Redesigning a nanobody against a molybdopterin synthase sulfur carrier subunit

The surface this nanobody covers takes in a helix, a neighboring strand and nearby loops, with greasy side chains lying among charged ones. It belongs to the molybdopterin synthase sulfur carrier subunit of an unclassified Acidobacteriota bacterium. None of these binders was made or tested, so every structure and outcome is computed.

Target sequence: MLKPVPLAPSSSAGYNSPVPPVSQTIRVTVLFFGRLKELTGHPEHSIEFADATTIEHLFALYAARHPELAKYRSSVVASRNQEFAAWDTPLRSGDEVAFLPPVSGG

Starting nanobody: QVQLVESGGGLAQAGGSLRLSCAASGRTDIINVMAWFRQPPGKEREFVAAGYGGSGRTYYADSVKGRFTISRDNAKNTVYLQMNSLKPEDTAVYYCAALLFGSPRNEEEYDYWGQGTQVTVSS

In silico complex, binder last:
């Protein structure tokens, strides 16, 4: 059953397949460093999603709530679980995502 | 920026049904949770139901469990509240709300709000 609405707990009839007893949400830890930490007001935050999401989508959520953050989008580097990651990287429950401002040369 | 527009309110008799709709527009890609709140006459606004998109978790106030169902059509960016077995105490202005992240039951964390639609249930 792909949608919760069509029937009871498993929509499209209860069957022998196990019905997940819990939510399908995922939880990620989000870290902002440097200037980005100041803009968001939190060094660390936990966030929950119902569906698959990406690093880009995660950043967009914070940028919508903190408009000054959006100005940095093109210069921010993202990491997942302490490894640099592309913005389209899919996230899984337990992931730790960090957003880092650019470091000036020198 | 997200705009939310409710519809489907009106007059119903006790025991009847209504279906509310809330269409989201603008930056709908940032909406993680959509919810319904209501403000009964002379009372503070209260939580009714919330749901994550997709096959995500849903939440209901105890007073509406088993009678109300929240559902979502992601292709239309629309959330619905099917209200069955209506009671006079369900009379309220119903508000659609959208949450980017936070606690789905916590009114104060919601980022965007509709203007509300009146539901009146007569005995």
């Amino acid at each position: 059953m792909l949608k919760p609405v069509p029937l009871a707990p498993s929509s499209s009839a209860g069957y022998n397949s196990p019905v997940p007893p819990v939510s399908q949400t995922i939880r990620v830890t989000v870290l902002f460093f440097g200037r980005l930490k100041e803009l968001t007001g939190h060094p660390e935050h936990s966030i929950e999603f119902a569906d698959a999401t990406t690093i880009e989508h995660l950043f967009a959520l914070y940028a919508a709530r903190h408009p000054e953050l959006a100005k940095y989008r093109s210069s921010v580097v993202a990491s997942r679980n302490q490894e640099f990651a592309a913005w389209d990287t899919p996230l899984r429950s337990g992931d730790e995502v960090a957003f880092l401002p650019p470091v000036s040369g020198g | 920026q997200v705009q939310l527009v409710e519809s489907g309110g009106g007059l119903a008799q006790a025991g009847g049904s209504l279906r509310l709709s809330c269409a989201a527009s603008g930056r709908t890609d940032i909406i993680n949770v959509m919810a319904w709140f209501r403000q009964p006459p002379g009372k503070e606004r209260e939580f009714v139901a919330a749901g994550y998109g997709g096959s995500g978790r849903t939440y209901y106030a105890d007073s509406v469990k088993g009678r109300f169902t929240i559902s979502r059509d992601n292709a239309k960016n629309t959330v619905y509240l099917q209200m069955n077995s209506l009671k006079p105490e369900d009379t309220a202005v119903y508000y659609c709300a959208a949450l980017l992240f936070g606690s789905p039951r916590n009114e104060e964390e919601y980022d965007y709000w509709g203007q509300g639609t009146q539901v009146t249930v007569s005995s």

Residues are numbered sequentially along each chain, not by an antibody scheme. Mutations are always in the binder, mostly in its three binding loops, CDR1, CDR2 and CDR3. Each design is made from the best so far, called the working design, and compared with it.

What happens when glycine 56 is changed to valine in CDR2? Result: the design is predicted to bind more tightly. Glycine only grazes the target's Ala50, whereas valine rests against it and against the target's Gln24 and Thr25. A small, branched side chain probably covers surface that glycine leaves bare. Val56 enters the working design.

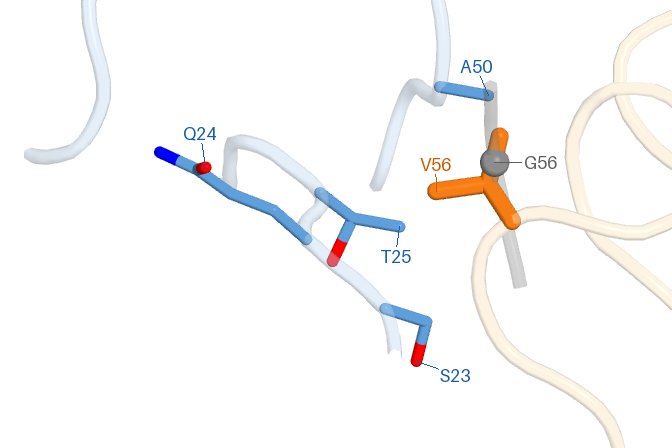
Glycine 56 to valine, with the old residue in gray, the new in orange, and the target's Ser23, Gln24, Thr25 and Ala50 in blue. Dashes in these pictures mark polar contacts in a single prediction; the text goes by what most predictions agree on, which may be fewer bonds.

How does the binder take tyrosine 59 to tryptophan in CDR2, with aspartate 111 to glutamate in CDR3? Result: predicted binding is much weaker, and no reliable pose emerges. Tyr59 only brushes the target's Glu48, while Asp111 forms a salt bridge with the target's Arg65. Glutamate keeps the charge but may misplace it, though the larger ring could also be responsible.

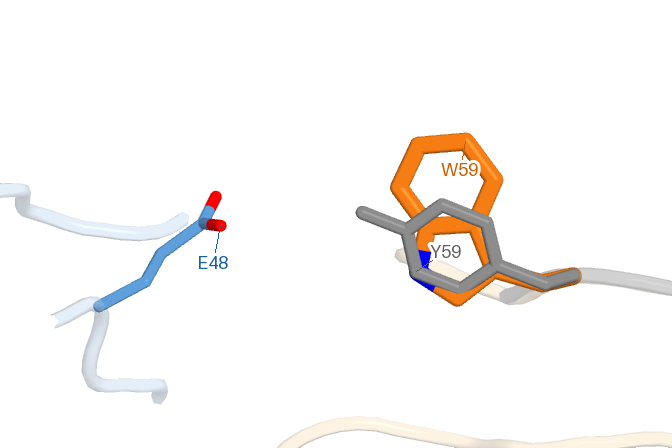
Tyrosine 59 to tryptophan near the target's Glu48, overlaid on the earlier pose.

What about tyrosine 52 to phenylalanine and glycine 53 to glutamate, both in CDR2? Result: this pair is expected to bind far more weakly, and its placement is uncertain. Tyr52 lies against the target's Thr25 and Glu48, hydrogen bonding to the latter, and Gly53 skims the target's Ala50. Phenylalanine cannot make that bond, and glutamate adds bulk and charge near an acidic residue, but the two effects cannot be separated here.

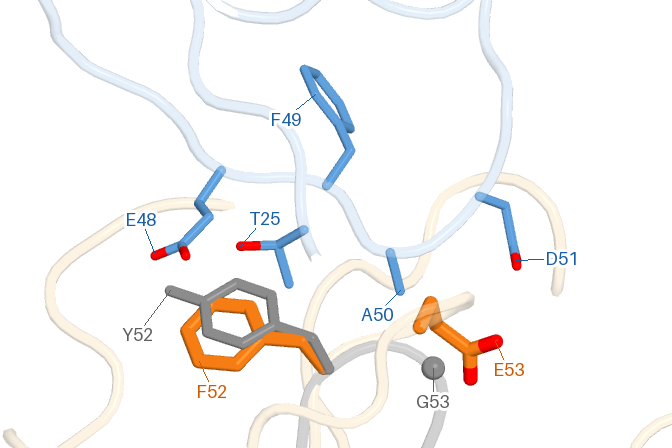
Tyrosine 52 to phenylalanine and glycine 53 to glutamate, overlaid on the earlier pose by the target's Thr25, Glu48 and Ala50.

Consider arginine 27 to glutamine in CDR1 and leucine 99 to glutamine in CDR3: what do they do? Result: the binder is predicted to bind much more weakly, with no dependable pose. The original residues make only glancing contact, with the target's Ala60 and Arg65 respectively, which does not explain so large a loss.

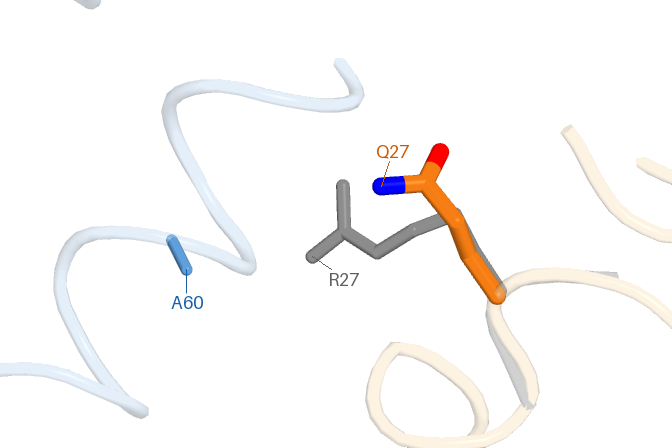
Arginine 27 to glutamine near the target's Ala60, overlaid on the earlier pose.

And arginine 27 to leucine, with glutamate 109 to aspartate in CDR3? Result: modelled binding again weakens sharply, and the binder cannot be placed with confidence. Glu109 is only just in reach of the target's Arg65. Both designs that replace the binder's Arg27 remove a positive charge, but each has a second mutation, so the cause stays open.

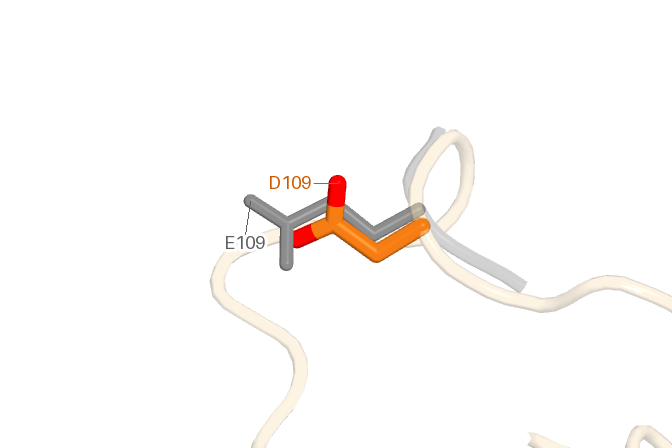
Glutamate 109 to aspartate, overlaid on the earlier pose, with no target residue near enough to draw.

What follows from aspartate 29 to isoleucine in CDR1 and threonine 58 to isoleucine in CDR2? Result: the design is predicted to bind more weakly. A backbone hydrogen bond from Asp29 to the target's His57 gives way to contact between Ile29 and the target's Leu61. The binder shifts, and its Ile30 loses that same leucine, so the new greasy contact seems merely to replace an old one. Position 58 has no lasting contact before or after.

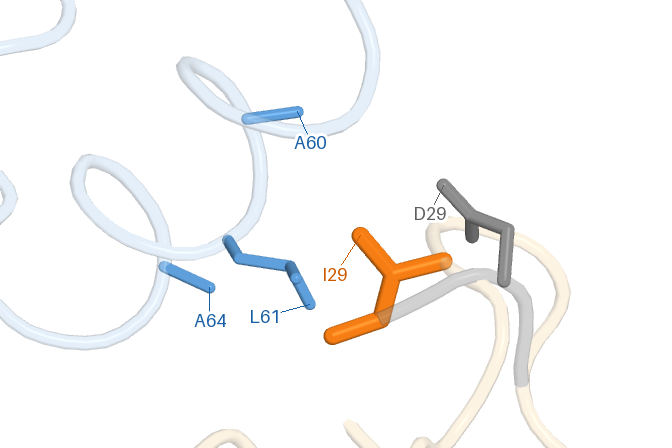
Aspartate 29 to isoleucine by the target's Ala60, Leu61 and Ala64, with the old binder overlaid on the new pose.

What does phenylalanine 101 to glutamate do in CDR3? Result: far weaker binding is predicted, without a trustworthy pose. The ring nestles among the target's Ile47, Leu61, Tyr62 and Arg65, and its backbone hydrogen bonds to that arginine. Despite the positive charge nearby, this largely hydrophobic site probably needs a ring's broad surface and penalizes a buried carboxylate.

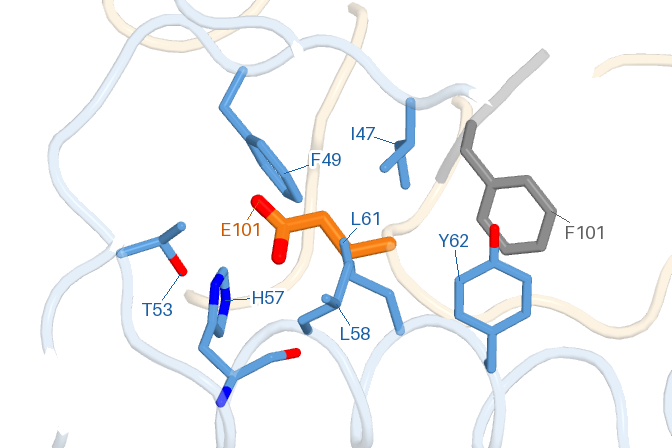
Phenylalanine 101 to glutamate, overlaid on the earlier pose among the target's Ile47, Leu61 and Tyr62.

How does asparagine 32 to leucine fare in CDR1? Result: it is predicted to bind much more weakly, and no clear pose is found. Asn32 hydrogen bonds to the backbone of the target's Glu48 and leans on the target's Phe49. Leucine is similar in size but has no polar group, so it likely suits this strand edge poorly.

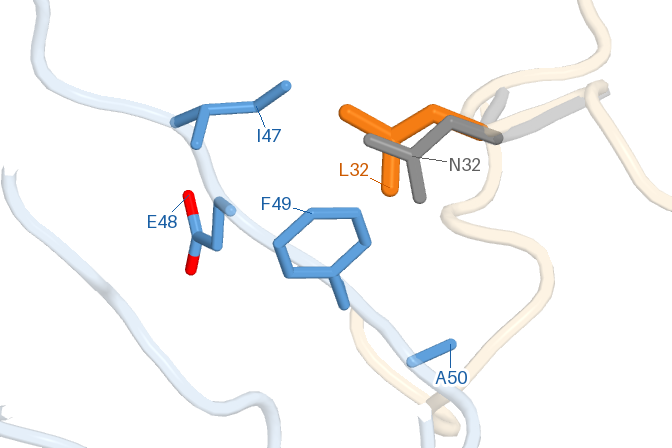
Asparagine 32 to leucine, overlaid on the earlier pose beside the target's Glu48 and Phe49.

What comes of isoleucine 30 to tyrosine in CDR1, with leucine 100 to aspartate in CDR3? Result: expected binding falls steeply, leaving the pose undetermined. Ile30 sits on the target's Leu61 and Leu100 on the target's Ala64, both in the helix. Either a bulky ring or a charge could spoil these nonpolar contacts.

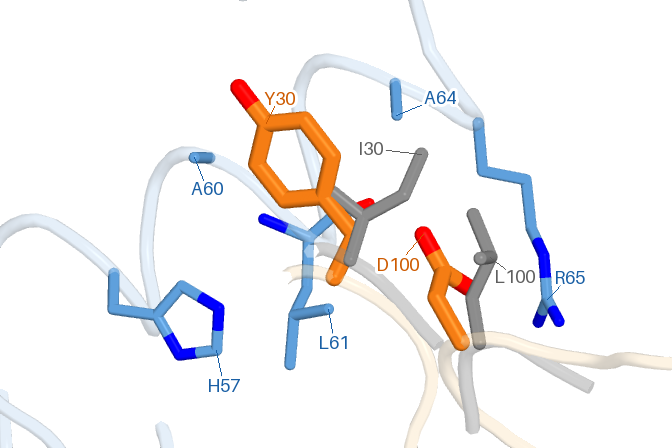
Isoleucine 30 to tyrosine and leucine 100 to aspartate, overlaid on the earlier pose along the target's Leu61, Ala64 and Arg65.

What if the mutations are valine 56 to isoleucine and leucine 100 to tyrosine? Result: the prediction is much weaker binding, with no settled pose. Both enlarge side chains already touching the target, Val56 at its Gln24, Thr25 and Ala50, and Leu100 at its Ala64. Crowding at either site is plausible.

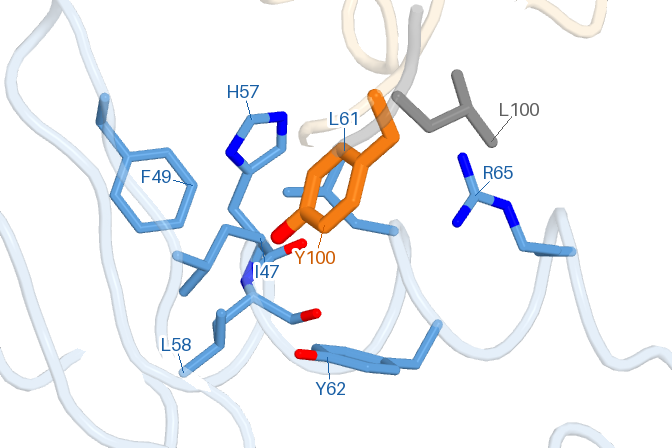
Leucine 100 to tyrosine, overlaid on the earlier pose near the target's Leu61, Tyr62 and Arg65.

How does valine 56 to isoleucine do alongside tyrosine 52 to phenylalanine? Result: this design is predicted to bind more weakly, in a shifted pose. Phe52 stays on the target's Thr25 and Glu48 and adds Ala50, but the hydrogen bond is gone. Ile56 keeps the target's Ala50 and trades Gln24 and Thr25 for Ser23. The milder loss suggests that Gly53 to Glu and Leu100 to Tyr each contributed to the earlier, larger ones.

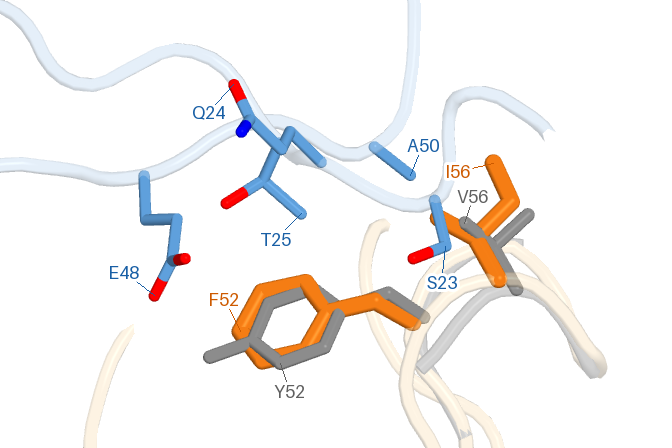
Tyrosine 52 to phenylalanine and valine 56 to isoleucine by the target's Ser23, Thr25, Glu48 and Ala50, with the old binder overlaid on the new pose.

What is the effect of arginine 57 to leucine in CDR2, with glutamate 109 to aspartate? Result: binding is modelled as far weaker, and the pose is unreliable. The binder's Arg57 forms a salt bridge with the target's Glu48, though it also lies near the target's like-charged Arg27. Losing the bridge may outweigh any relief from repulsion, but Asp109 could share the blame.

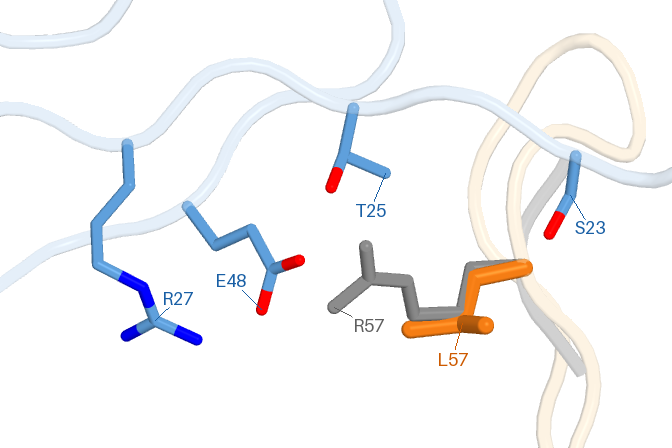
Arginine 57 to leucine, overlaid on the earlier pose near the target's Arg27 and Glu48.

Where do tyrosine 59 to glycine and glutamate 109 to leucine lead? Result: the binder is expected to bind much more weakly, with no convincing placement. Their light contacts with the target's Glu48 and Arg65 do not account for this. Removing the ring or the charge may unsettle the binder's own loops.

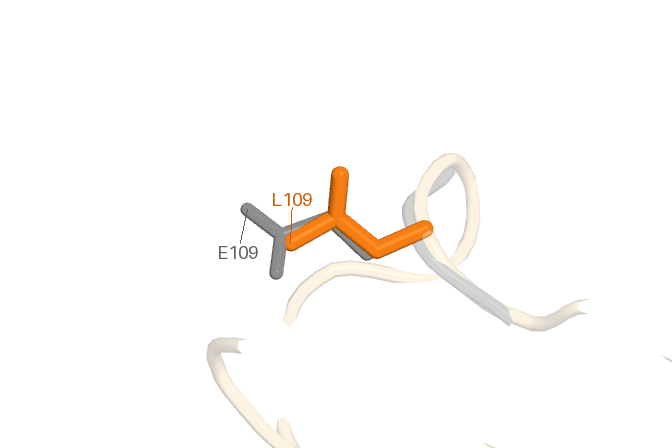
Glutamate 109 to leucine, overlaid on the earlier pose, with no target residue in drawing range.

What happens with isoleucine 30 to leucine and phenylalanine 101 to tyrosine? Result: tighter binding is predicted. Leu30 keeps the target's Leu61 and also reaches its Ala60. Tyr101 retains the ring's contacts and backbone bond, and adds a hydrogen bond to the target's His66. The binder's Glu109 also gains a backbone hydrogen bond to the target's Arg65. Both mutations seem to extend the fit without disturbing it, though neither can be credited alone. Both join the working design.

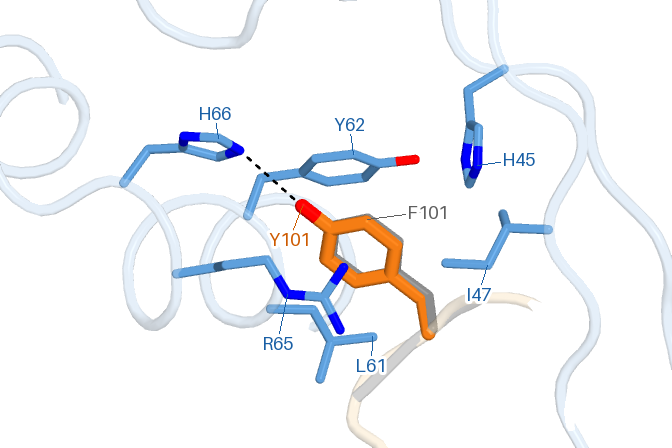
Phenylalanine 101 to tyrosine among the target's Ile47, Leu61, Tyr62, Arg65 and His66.

What does valine 56 to aspartate bring? Result: it is predicted to bind more weakly. Valine now rests on the target's Ser23, as does aspartate, and the binder's Asn32 even gains a hydrogen bond to the backbone of the target's Ala50. The contacts do not explain the loss, though stripping water from a charged group may be costly here.

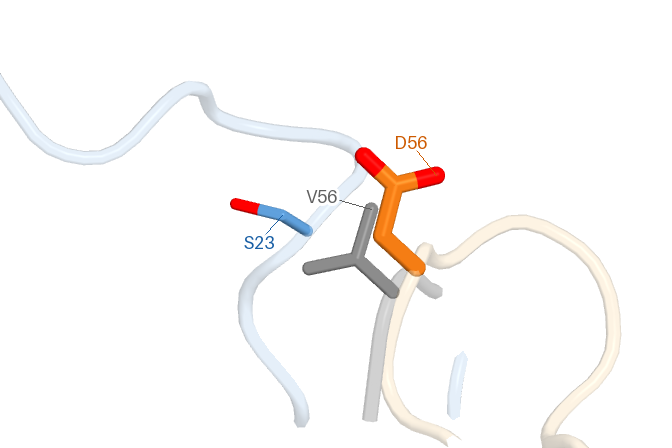
Valine 56 to aspartate beside the target's Ser23.

How about tyrosine 52 to phenylalanine with threonine 58 to leucine? Result: the design is predicted to bind more tightly. The pose shifts, and Phe52 lies along the target's Glu48, Phe49 and Ala50, giving up Thr25 and the hydrogen bond. The binder's Leu100 now meets the target's Leu61, while Asn32 loses its hold on the target's Glu48 and Phe49. Position 58 still makes no sustained contact. Since Phe52 also appears in weaker designs, its value probably depends on the surrounding residues. The working design takes both mutations.

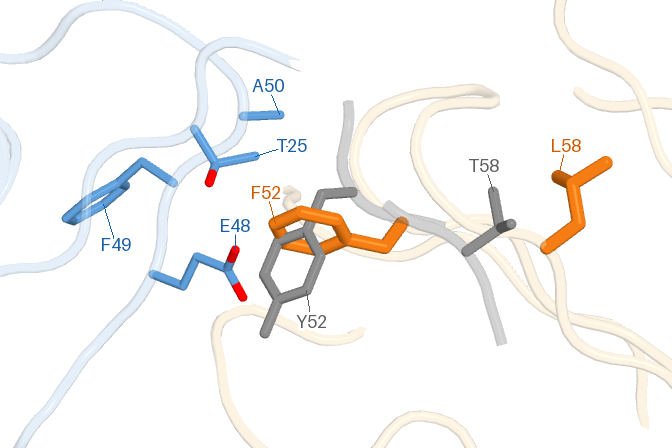
Tyrosine 52 to phenylalanine and threonine 58 to leucine, with the target's Thr25, Glu48, Phe49 and Ala50.

What do glycine 53 to serine and valine 56 to alanine do together? Result: predicted binding is far weaker. Ser53 grazes the target's Ala50 as glycine does, while position 56 swaps faint contacts with the target's Ser23, Thr25 and Ala50 for one with Val22. As the binder shifts, Asn32 regains its contacts, but Phe52 leaves the target's Phe49 and Ala50, and Leu100 leaves the target's Leu61. The lost nonpolar packing appears to matter more than the restored hydrogen bond.

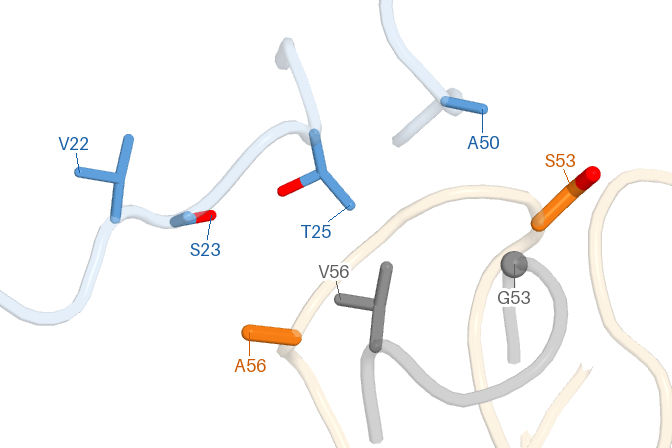
Valine 56 to alanine and glycine 53 to serine near the target's Val22, Ser23, Thr25 and Ala50.

And what of phenylalanine 52 to isoleucine with valine 56 to leucine? Result: this design is predicted to bind much more weakly. Leu56 settles against the target's Ser23 and Ala50, but Ile52 touches the target's Thr25 and Glu48 and loses Phe49 and Ala50. A flat ring probably covers this strand better, although Leu56 may also contribute.

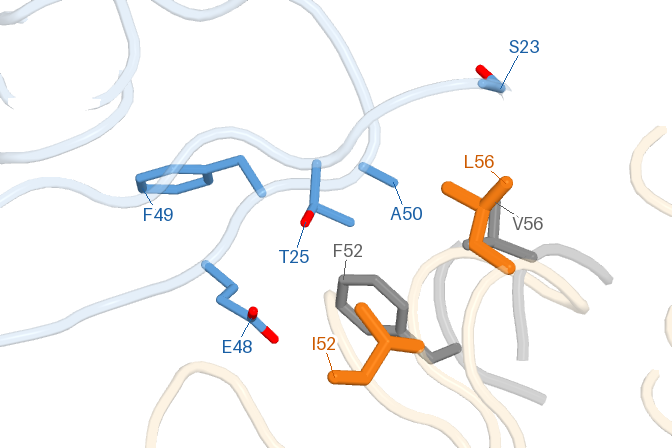
Phenylalanine 52 to isoleucine and valine 56 to leucine by the target's Ser23, Glu48, Phe49 and Ala50.

The best design overall carries Leu30, Phe52, Val56, Leu58 and Tyr101. Its interface is modelled with confidence, and it is predicted to bind far more tightly than the starting nanobody.

Final sequence: QVQLVESGGGLAQAGGSLRLSCAASGRTDLINVMAWFRQPPGKEREFVAAGFGGSVRLYYADSVKGRFTISRDNAKNTVYLQMNSLKPEDTAVYYCAALLYGSPRNEEEYDYWGQGTQVTVSS

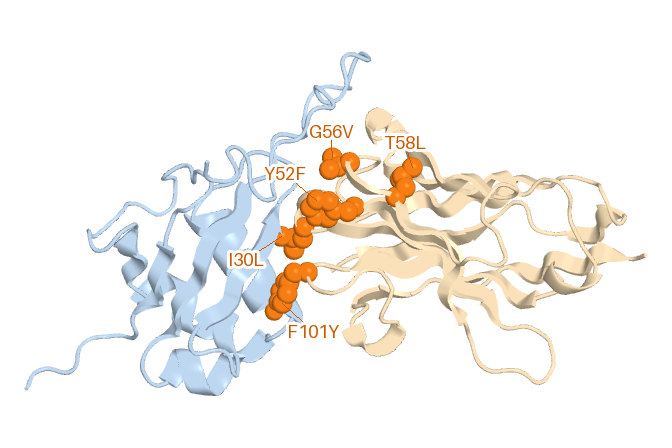
The whole final complex, with the target in pale blue, the binder in pale orange and the mutated side chains as orange spheres.

The predictions favor two aromatic anchors on the binder. Tyr101 sits among the target's His45, Ile47, Leu61, Tyr62 and Arg65, although its bond to His66 does not persist in the final model. Phe52 covers the target's Glu48, Phe49 and Ala50. Leucines at binder positions 30 and 100 cover the helix around the target's Leu61, and valine is the best-scoring choice tried at 56. Polar contacts frame this core: the binder's Arg57 pairs with the target's Glu48 and Asp111 with its Arg65, while Asp29 and Glu109 make backbone hydrogen bonds to the target's His57 and Arg65.

The predictions argue against an acidic side chain at binder position 56 or 101, and against leucine at 32. With less certainty, because the mutations came in pairs, they also favor keeping Gly53, avoiding charge or extra bulk at 100, and leaving the binder's Arg27, Tyr59, Leu99 and Glu109 alone, however little of the target they touch.